# Reading a nanobody interface with the toxin RelG

Target sequence, toxin RelG: MKYSLKISKKTNKTLSKIDKPTRNILLKWLYNNVHNSDNPRLHGKALQGELSNLWRYRVGKYRIIVEIQDDELVVLAIDVGIRGSIYKRK

Starting nanobody (VHH, 118 residues): QVQLVESGGGMVQPGGSLRLSCAASGSTYGIIAFSWVRRAPGKGPEWVSTIGTESGRTNYADSVKGRFTISRDNAKNTLYLQMNSLKPEDTALYYCAALTADSEYFHWGQGTQVTVSS

Predicted starting complex, target first:
Amino acid sequence: MKYSLKISKKTNKTLSKIDKPTRNILLKWLYNNVHNSDNPRLHGKALQGELSNLWRYRVGKYRIIVEIQDDELVVLAIDVGIRGSIYKRK
Amino acid sequence: QVQLVESGGGMVQPGGSLRLSCAASGSTYGIIAFSWVRRAPGKGPEWVSTIGTESGRTNYADSVKGRFTISRDNAKNTLYLQMNSLKPEDTALYYCAALTADSEYFHWGQGTQVTVSS
């Protein structure tokens, strides 16, 4: 079974504010590793336990949060941002 | 910041029902999901259910699937957990949790106690 990548409206807006070369790197990574994948959990890490369906991928200094919809075979990108900032702890 | 207050816990007999509420106040725009997590006596935290804030999609632990329903009232910033067909193993302190993009656990309430005993 293969999963389809979808990108939420909010995430598309965030991507549009990222410079085009970086945005293309992020989208290419998603299409190469997640779209048409039979295992969207092969990469990344579960956010709140493995069964919560919330998953994080790391691509360079960015992280991408997705919602894995196993019943629909969809991986929905719901957030993108710079990982590891000092403000992460606040 | 976001503040979370759970309510609706209590004592019920096996087979009974309860509805938990979680009132969210403060800044909620950075939250990507809400979850219910429970902690049984002498055990670590156990994920119960999650609802995505954008998609509205729900997910459940196998142990509660078909018996529990998570829902959210966006207008009131309130999260609910309808618990049916309760079992003694559902006895726990139930917390709601708000998840942000950079945290697996960001904000927790004080929890509300659910006790299922004959």

The site on RelG spans strands and neighbouring loops. The strands offer hydrophobic Leu54, Ile65 and Ile78 among charged Arg56, Arg63, Glu67 and Asp79. Loops supply Leu47, Gln48, the stretch from Glu50 to Asn53, Asp71, and Tyr87 to Arg89, while a helix adds Lys10.

All structures and outcomes here are computed predictions, with no affinity measurements behind them. Each mutant is compared with the parent sequence, meaning the best design so far. Numbering runs sequentially along each chain and follows no antibody scheme. Every swap is in the binder, whose three recognition loops are CDR1, CDR2 and CDR3. The starting nanobody cannot be placed reliably on RelG.

## 1. p.Glu104Leu

With p.Glu104Leu in CDR3, the mutant is expected to be a weaker binder than the starting sequence. The swap exchanges a negative charge for a hydrophobic branch. Neither version settles into a trustworthy pose, so contacts cannot explain the difference. Glu104 stays.

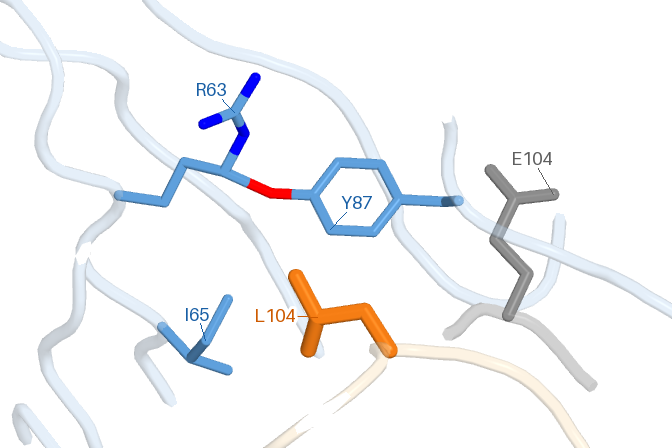
Close-up of p.Glu104Leu with the old binder laid onto the new pose, showing the old side chain in gray, the new one in orange, and RelG Arg63, Ile65 and Tyr87 in blue. Throughout, dashed lines are the polar contacts of just the one model drawn; the text follows the consensus of the predictions, so the two can differ.

## 2. p.Ser35Ile

The CDR1 swap p.Ser35Ile is also expected to give a weaker binder. A small hydroxyl-bearing side chain becomes bulkier and nonpolar. Crowding or the missing hydroxyl could be responsible, but with both poses uncertain, this is conjecture.

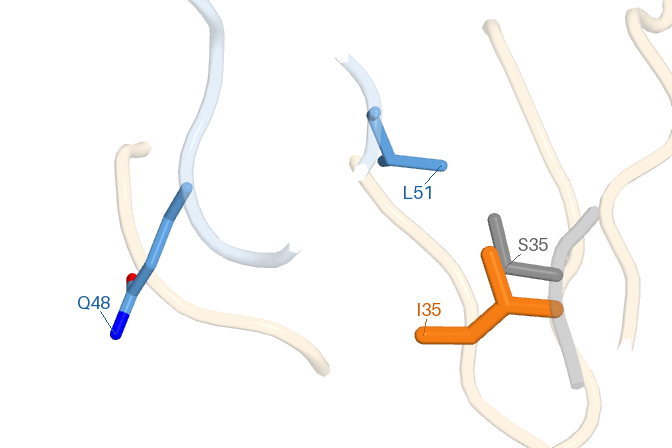
The swap p.Ser35Ile is shown with RelG Gln48 and Leu51.

## 3. p.Asp102His

The mutant carrying p.Asp102His in CDR3 is expected to be a much stronger binder. It has a well-defined pose, in which binder His102 makes a backbone hydrogen bond to RelG Asp79. Such a bond does not require histidine, so a plausible inference is that removing a negative charge lets the loop approach the acidic Asp79. This mutant becomes the parent sequence.

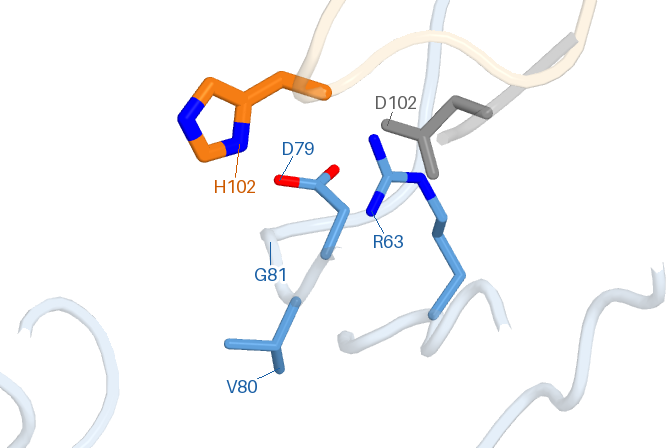
The swap p.Asp102His is shown with RelG Arg63, Asp79, Val80 and Gly81, the old binder laid onto the new pose.

## 4. p.Ser103Ala

Next along CDR3, p.Ser103Ala is expected to make a much weaker binder. Binder Ser103 has a backbone hydrogen bond to RelG Arg63, whereas the mutant cannot be placed with confidence. Alanine has the same backbone atoms, so that bond alone does not explain the loss.

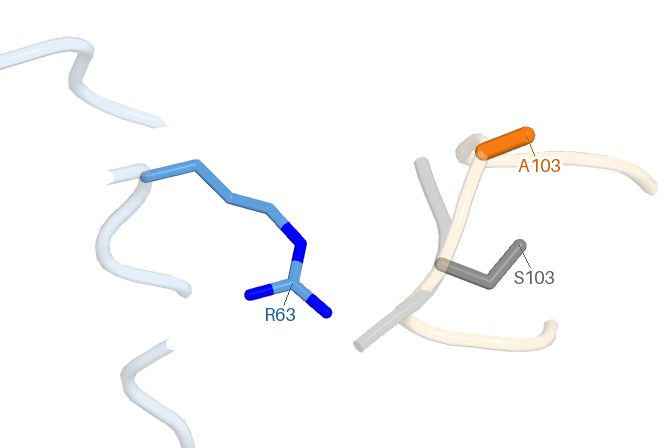
The swap p.Ser103Ala appears with RelG Arg63.

## 5. p.Asn59Gln

In CDR2, p.Asn59Gln yields what is expected to be a much weaker binder. Binder Asn59 hydrogen bonds to RelG Asn53, and after the swap the whole pose becomes uncertain. Glutamine carries the same amide one carbon farther out, which suggests that the placement of this polar group matters in the current pose.

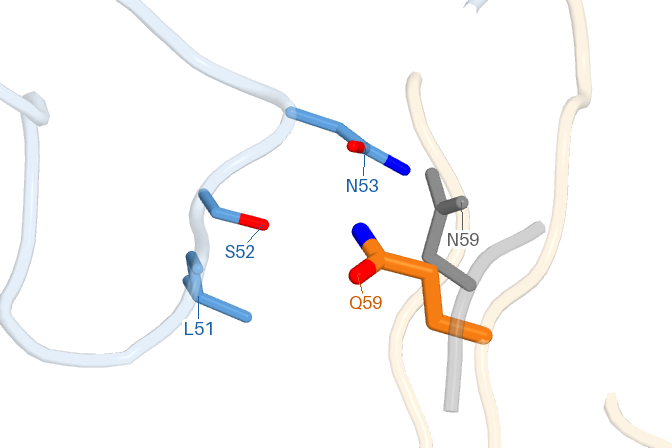
The swap p.Asn59Gln is drawn with RelG Leu51, Ser52 and Asn53.

## 6. p.Tyr105Val

With p.Tyr105Val in CDR3, a much weaker binder is expected. Binder Tyr105 has no persistent contact with RelG, yet the valine mutant lacks a dependable pose. Contacts do not explain this, although the ring might help shape the loop.

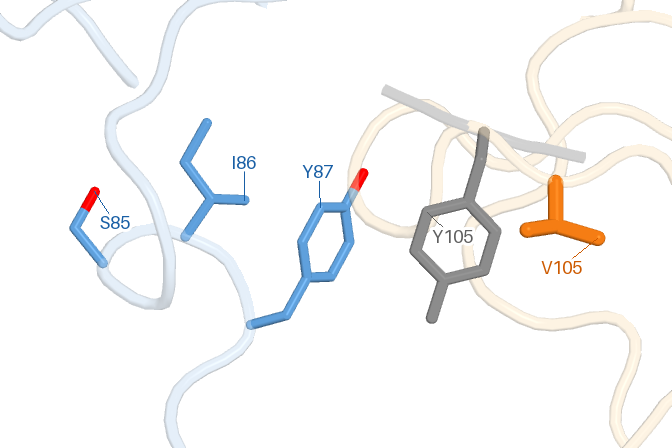
The swap p.Tyr105Val is shown with RelG Ser85, Ile86 and Tyr87.

## 7. p.Asn59Gly

The CDR2 mutant p.Asn59Gly is expected to be a much weaker binder. Glycine removes the amide available for bonding to RelG Asn53, and no reliable pose remains. Since both lengthening and removing the side chain do badly, this pose seems to favor a polar group at a particular reach.

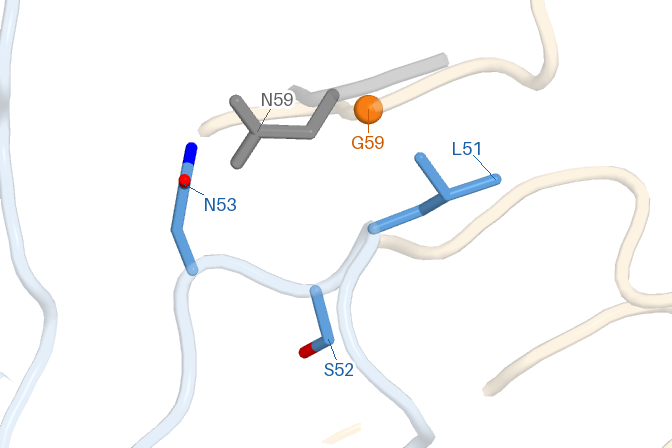
The swap p.Asn59Gly appears with RelG Leu51, Ser52 and Asn53.

## 8. p.Phe106Thr

After p.Phe106Thr in CDR3, the nanobody is expected to be a much weaker binder. Its Phe106 rests against RelG Leu47, Gln48 and Leu54, while threonine makes no lasting contact. Binder Ile32, Trp47 and Thr50 also lose their packing against RelG Asp79, Gln48 and Leu54, respectively. A new backbone hydrogen bond from binder Ala101 to RelG Arg63 does not compensate. The large ring probably steadies the surrounding interface.

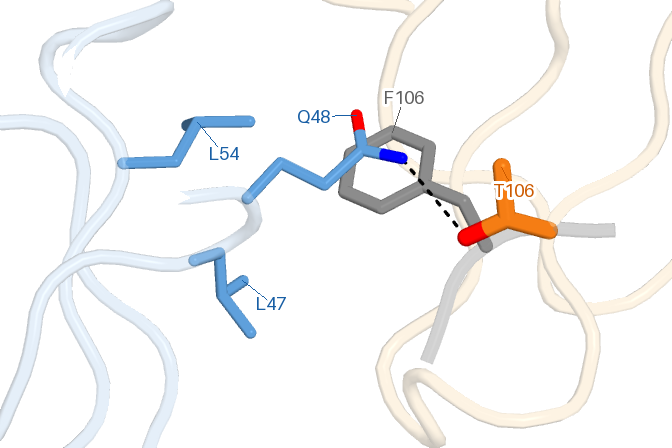
The swap p.Phe106Thr is drawn with RelG Leu47, Gln48 and Leu54.

## 9. p.Gly30Ser

The CDR1 swap p.Gly30Ser is expected to produce a stronger binder. Neither residue touches RelG consistently, and the salt bridge from binder Arg57 to RelG Asp71 is lost, so contacts do not account for the gain. Serine may restrict a loop that glycine leaves flexible. Ser30 joins His102 in the parent sequence.

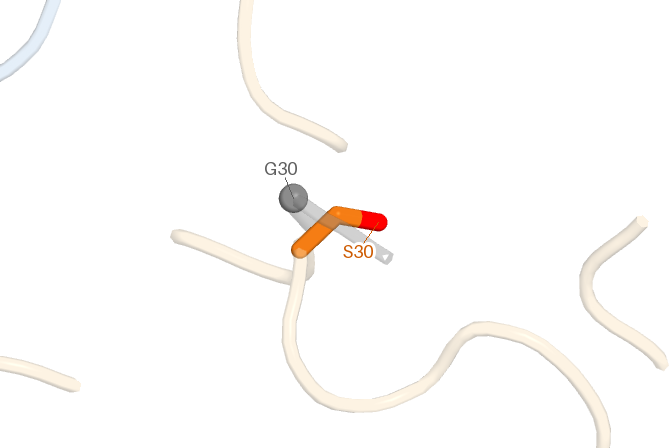
The swap p.Gly30Ser is shown with no RelG residue close enough to draw.

## 10. p.Ser35Gly + p.Leu99Ile + p.Tyr105Phe

Together, p.Ser35Gly + p.Leu99Ile + p.Tyr105Phe are expected to give a much weaker binder. In the parent sequence, CDR1 Ser35 hydrogen bonds to RelG Gln48, CDR3 Leu99 grazes RelG Leu47, Leu54 and Ile65, and CDR3 Tyr105 has no regular partner. The mutant removes two hydroxyls and moves a hydrophobic branch, and its placement becomes uncertain. No single swap can be blamed, and none is kept.

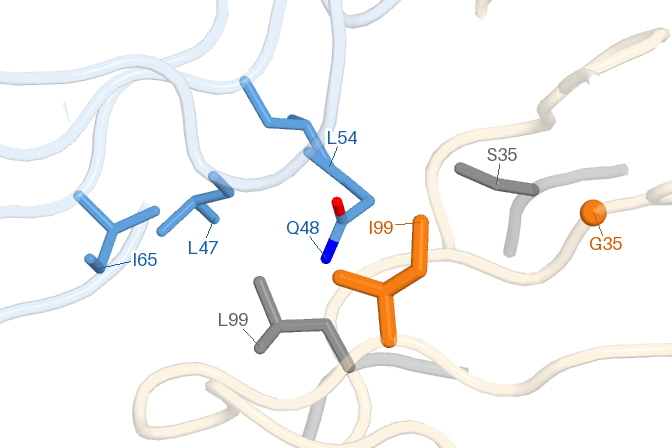
The swaps p.Leu99Ile and p.Ser35Gly appear with RelG Leu47, Gln48, Leu54 and Ile65.

## 11. p.Gly52Arg + p.Asn59His + p.Ser103Ala

The mutant p.Gly52Arg + p.Asn59His + p.Ser103Ala is expected to be a weaker binder. In CDR2, where Gly52 only brushes RelG Glu67, arginine forms a salt bridge with it and reaches RelG Ile78. Binder His59 retains the hydrogen bond to RelG Asn53 and adds one to Glu67. In CDR3, Ala103 replaces faint contacts with RelG Arg63 and Asp79 by a backbone hydrogen bond to Asp79 and packing against Ile86.

Elsewhere, binder Arg57 and Leu99 gain contacts, but Ala33 leaves RelG Leu54, and binder Glu54 loses hydrogen bonds to RelG Ser8 and the Lys9 backbone. Attractive new contacts need not add up to a better design, and the three effects cannot be separated here.

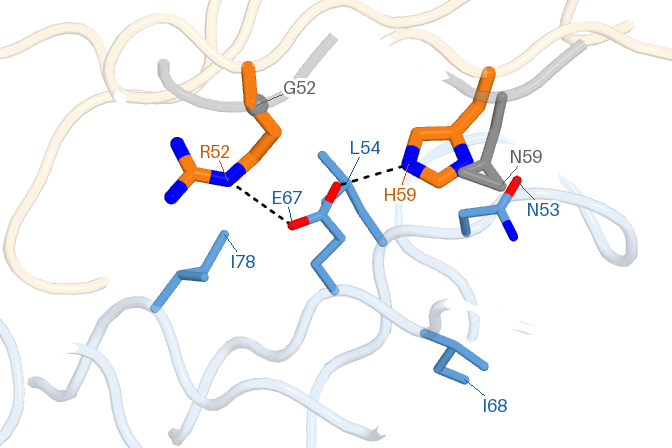
The swaps p.Asn59His and p.Gly52Arg are shown with RelG Asn53, Leu54, Glu67, Ile68 and Ile78.

## 12. p.Gly52Tyr

With p.Gly52Tyr in CDR2, the mutant is expected to be a much weaker binder. Tyrosine lies against RelG Leu54 and Glu67, far more contact than glycine offers, and the pose shifts. Binder Arg57 gains salt bridges to RelG Glu67 and Asp71, and binder Leu99 meets RelG Leu47. However, binder Ala33 loses RelG Leu54, while binder Ser35 and Trp47 both lose RelG Gln48. In this parent sequence, accommodating the ring appears to cost more than it returns.

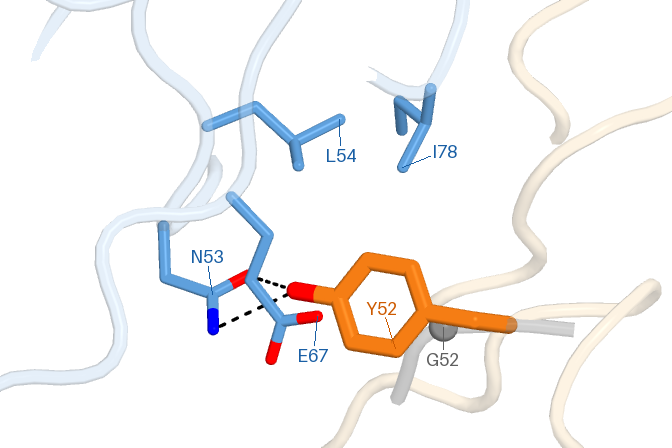
The swap p.Gly52Tyr is drawn with RelG Asn53, Leu54, Glu67 and Ile78.

## 13. p.Ile32Leu + p.Gly52Tyr + p.Ser103Thr

The combination p.Ile32Leu + p.Gly52Tyr + p.Ser103Thr is expected to be a much stronger binder. The pose shifts, and CDR1 Leu32 sits against RelG Ile65 and Ile78, a more hydrophobic pairing than isoleucine has with Ile78 and Asp79. Binder Tyr52 covers RelG Ser52, Leu54 and Glu67 and hydrogen bonds to the Asn53 backbone. CDR3 Thr103 gives up serine's light contacts.

Binder Ala33, Ser35 and Trp47 lose the same contacts as in mutant 12. This time, however, Ser35 and Thr50 hydrogen bond to the backbone of RelG Leu51, and binder Tyr29 meets RelG Arg89. Because the tyrosine swap alone does badly, one or both companions probably allow a more favorable seating. All three swaps enter the parent sequence.

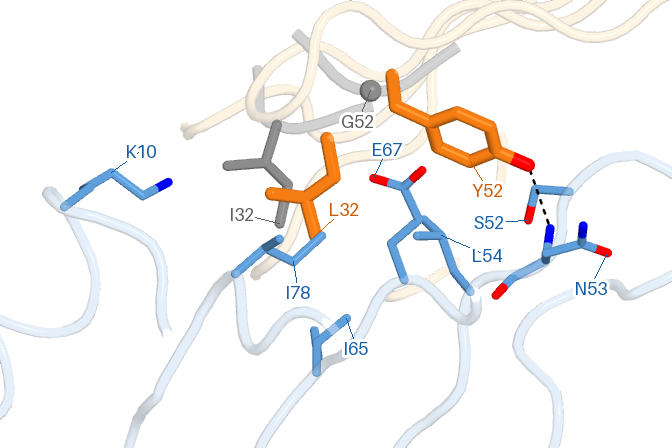
The swaps p.Ile32Leu and p.Gly52Tyr appear with RelG residues including Ser52, Asn53, Leu54, Ile65, Glu67 and Ile78.

## 14. p.Tyr105Phe

The CDR3 mutant p.Tyr105Phe is expected to bind about as well as the parent sequence. Binder Tyr105 only skims RelG Gln48, and phenylalanine has no stable contact. The hydroxyl seems dispensable, and the earlier valine result suggests that the ring matters more. The parent sequence retains tyrosine.

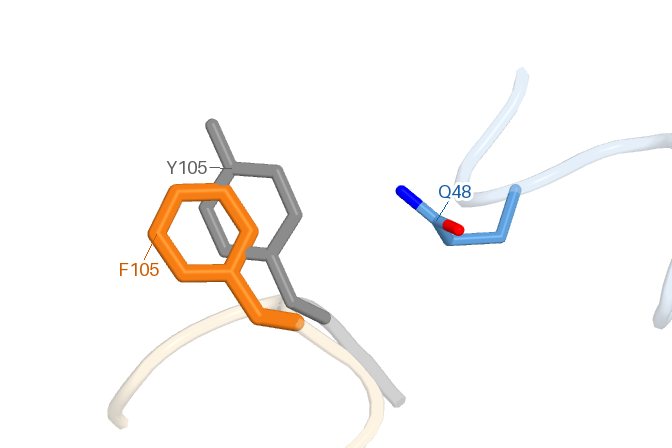
The swap p.Tyr105Phe is shown with RelG Gln48.

## 15. p.Ala33Ser + p.Glu54Gln + p.Arg57Tyr

From p.Ala33Ser + p.Glu54Gln + p.Arg57Tyr, a much weaker binder is expected. CDR1 Ala33 lightly touches RelG Leu54. In CDR2, Glu54 forms a salt bridge with RelG Lys10 and lies against Ile78, while binder Arg57 pairs with RelG Glu67 and Asp71 and rests on Gln69. The mutant has no dependable pose. Losing both complementary charges is a likely cause, though no swap is tested separately.

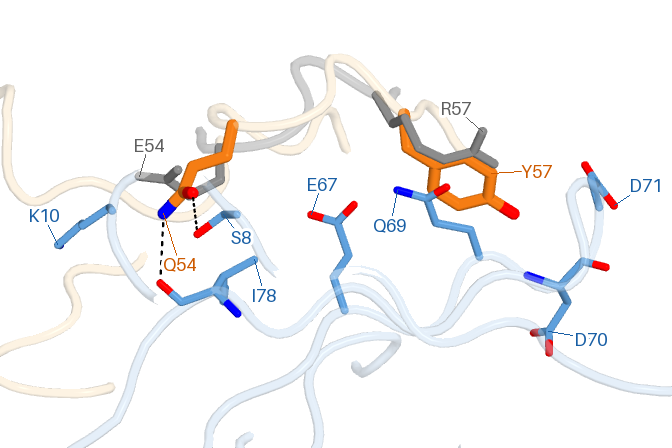
The swaps p.Arg57Tyr and p.Glu54Gln are drawn with RelG residues including Lys10, Glu67, Gln69, Asp71 and Ile78.

## 16. p.Tyr29Ala

In CDR1, p.Tyr29Ala leaves predicted binding essentially unchanged. Binder Tyr29 lies along RelG Tyr87, Lys88 and Arg89 and hydrogen bonds to the Tyr87 backbone. Alanine keeps none of this, although binder Ala101 gains contact with RelG Asp79. These contacts near the target's chain end may contribute little, or the new one may offset them. Tyr29 stays.

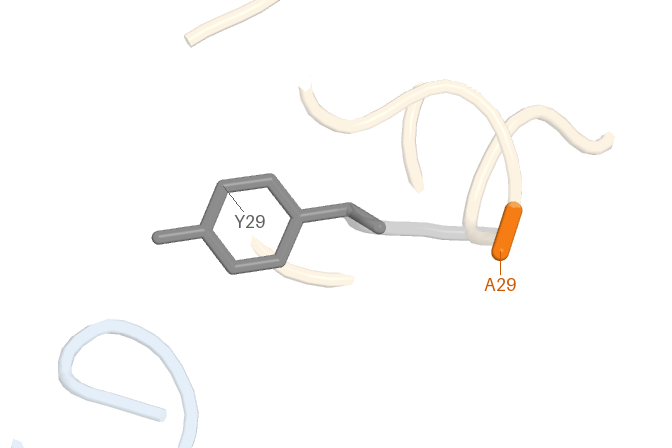
The swap p.Tyr29Ala is shown with the old binder laid onto the new pose and no RelG residue near enough to draw.

## 17. p.Thr50Pro

The CDR2 swap p.Thr50Pro is expected to make a much weaker binder. Binder Thr50 hydrogen bonds to the backbone of RelG Leu51, whereas proline, which has no donor, merely rests against that residue. Binder Ser35 loses its bond to the same backbone, and binder Tyr29 leaves RelG Lys88 and Arg89, although binder Trp47 gains RelG Glu50. The lost hydrogen bonds and proline's constrained backbone may both contribute.

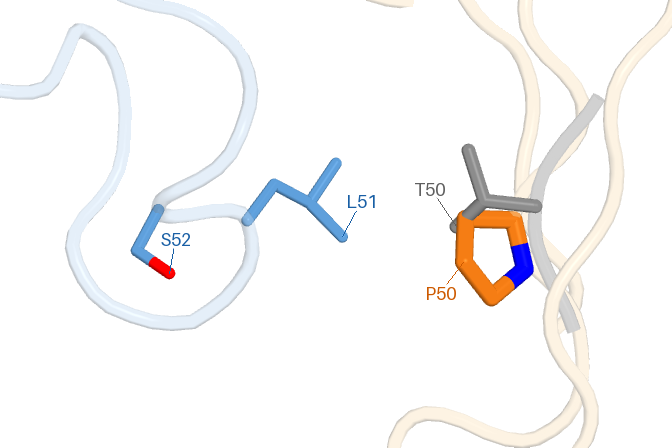
The swap p.Thr50Pro appears with RelG Leu51 and Ser52.

## 18. p.Ala101Met

With p.Ala101Met in CDR3, the nanobody is expected to be a much weaker binder. Its Ala101 makes a backbone hydrogen bond to RelG Arg63, while methionine only grazes RelG Thr14 and Asp79. The pose shifts: binder Tyr29 trades RelG Lys88 and Arg89 for a backbone hydrogen bond to Lys10, binder Glu54 gains RelG Ser8, and binder Leu32 loses RelG Ile65. The longer side chain probably prevents the loop's close approach to Arg63.

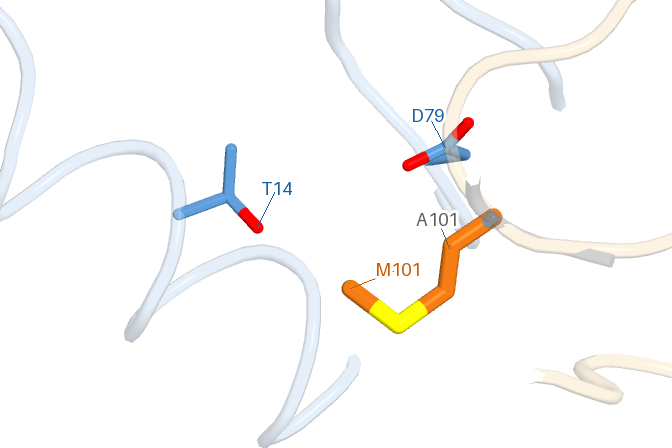
The swap p.Ala101Met is shown with RelG Thr14 and Asp79, the old binder laid onto the new pose.

## What RelG wants from a binder

The best design overall is mutant 13, which is expected to be a much stronger binder than the start and has a confidently modelled interface. It carries p.Gly30Ser + p.Ile32Leu + p.Gly52Tyr + p.Asp102His + p.Ser103Thr.

Final sequence: QVQLVESGGGMVQPGGSLRLSCAASGSTYSILAFSWVRRAPGKGPEWVSTIYTESGRTNYADSVKGRFTISRDNAKNTLYLQMNSLKPEDTALYYCAALTAHTEYFHWGQGTQVTVSS

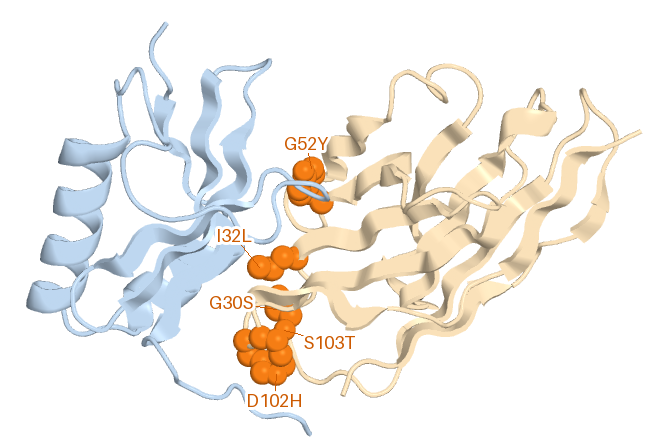
The whole final complex shows RelG in pale blue and the binder in pale orange, with side chains that differ from the start as orange spheres.

The predictions favor hydrophobic and aromatic cover for RelG's nonpolar surface. Binder Leu32 meets RelG Ile65 and Ile78, binder Tyr52 and Leu99 meet RelG Leu54, and binder Phe106 joins framework Trp47 and Trp108 around RelG Leu51. Tyr52 is favored only in the company of Leu32 and Thr103, so the three are best treated as a set.

Around this core, the favored design matches charges: binder Glu54 to RelG Lys10, binder Arg57 to RelG Glu67 and Asp71, and binder Glu104 to RelG Arg56 and Arg63. Small hydroxyl-bearing binder residues supply hydrogen bonds, Ser35 and Thr50 to the RelG Leu51 backbone and Ser55 to RelG Glu67. The predictions also favor a small residue at binder position 101 and histidine at 102, which finally rests against RelG Tyr87. Serine at 30 and a ring at 105 are favored despite little direct contact, whereas the well-connected Tyr29 appears replaceable.

The predictions argue against aspartate at binder position 102, a long side chain at 101, proline at 50, isoleucine at 35, leucine at 104, and small branched replacements for the rings at 105 and 106. Alanine at 103 and glutamine or glycine at 59 are disfavored in the earlier pose, and removing the CDR2 charges looks risky, though that evidence comes from a combined mutant.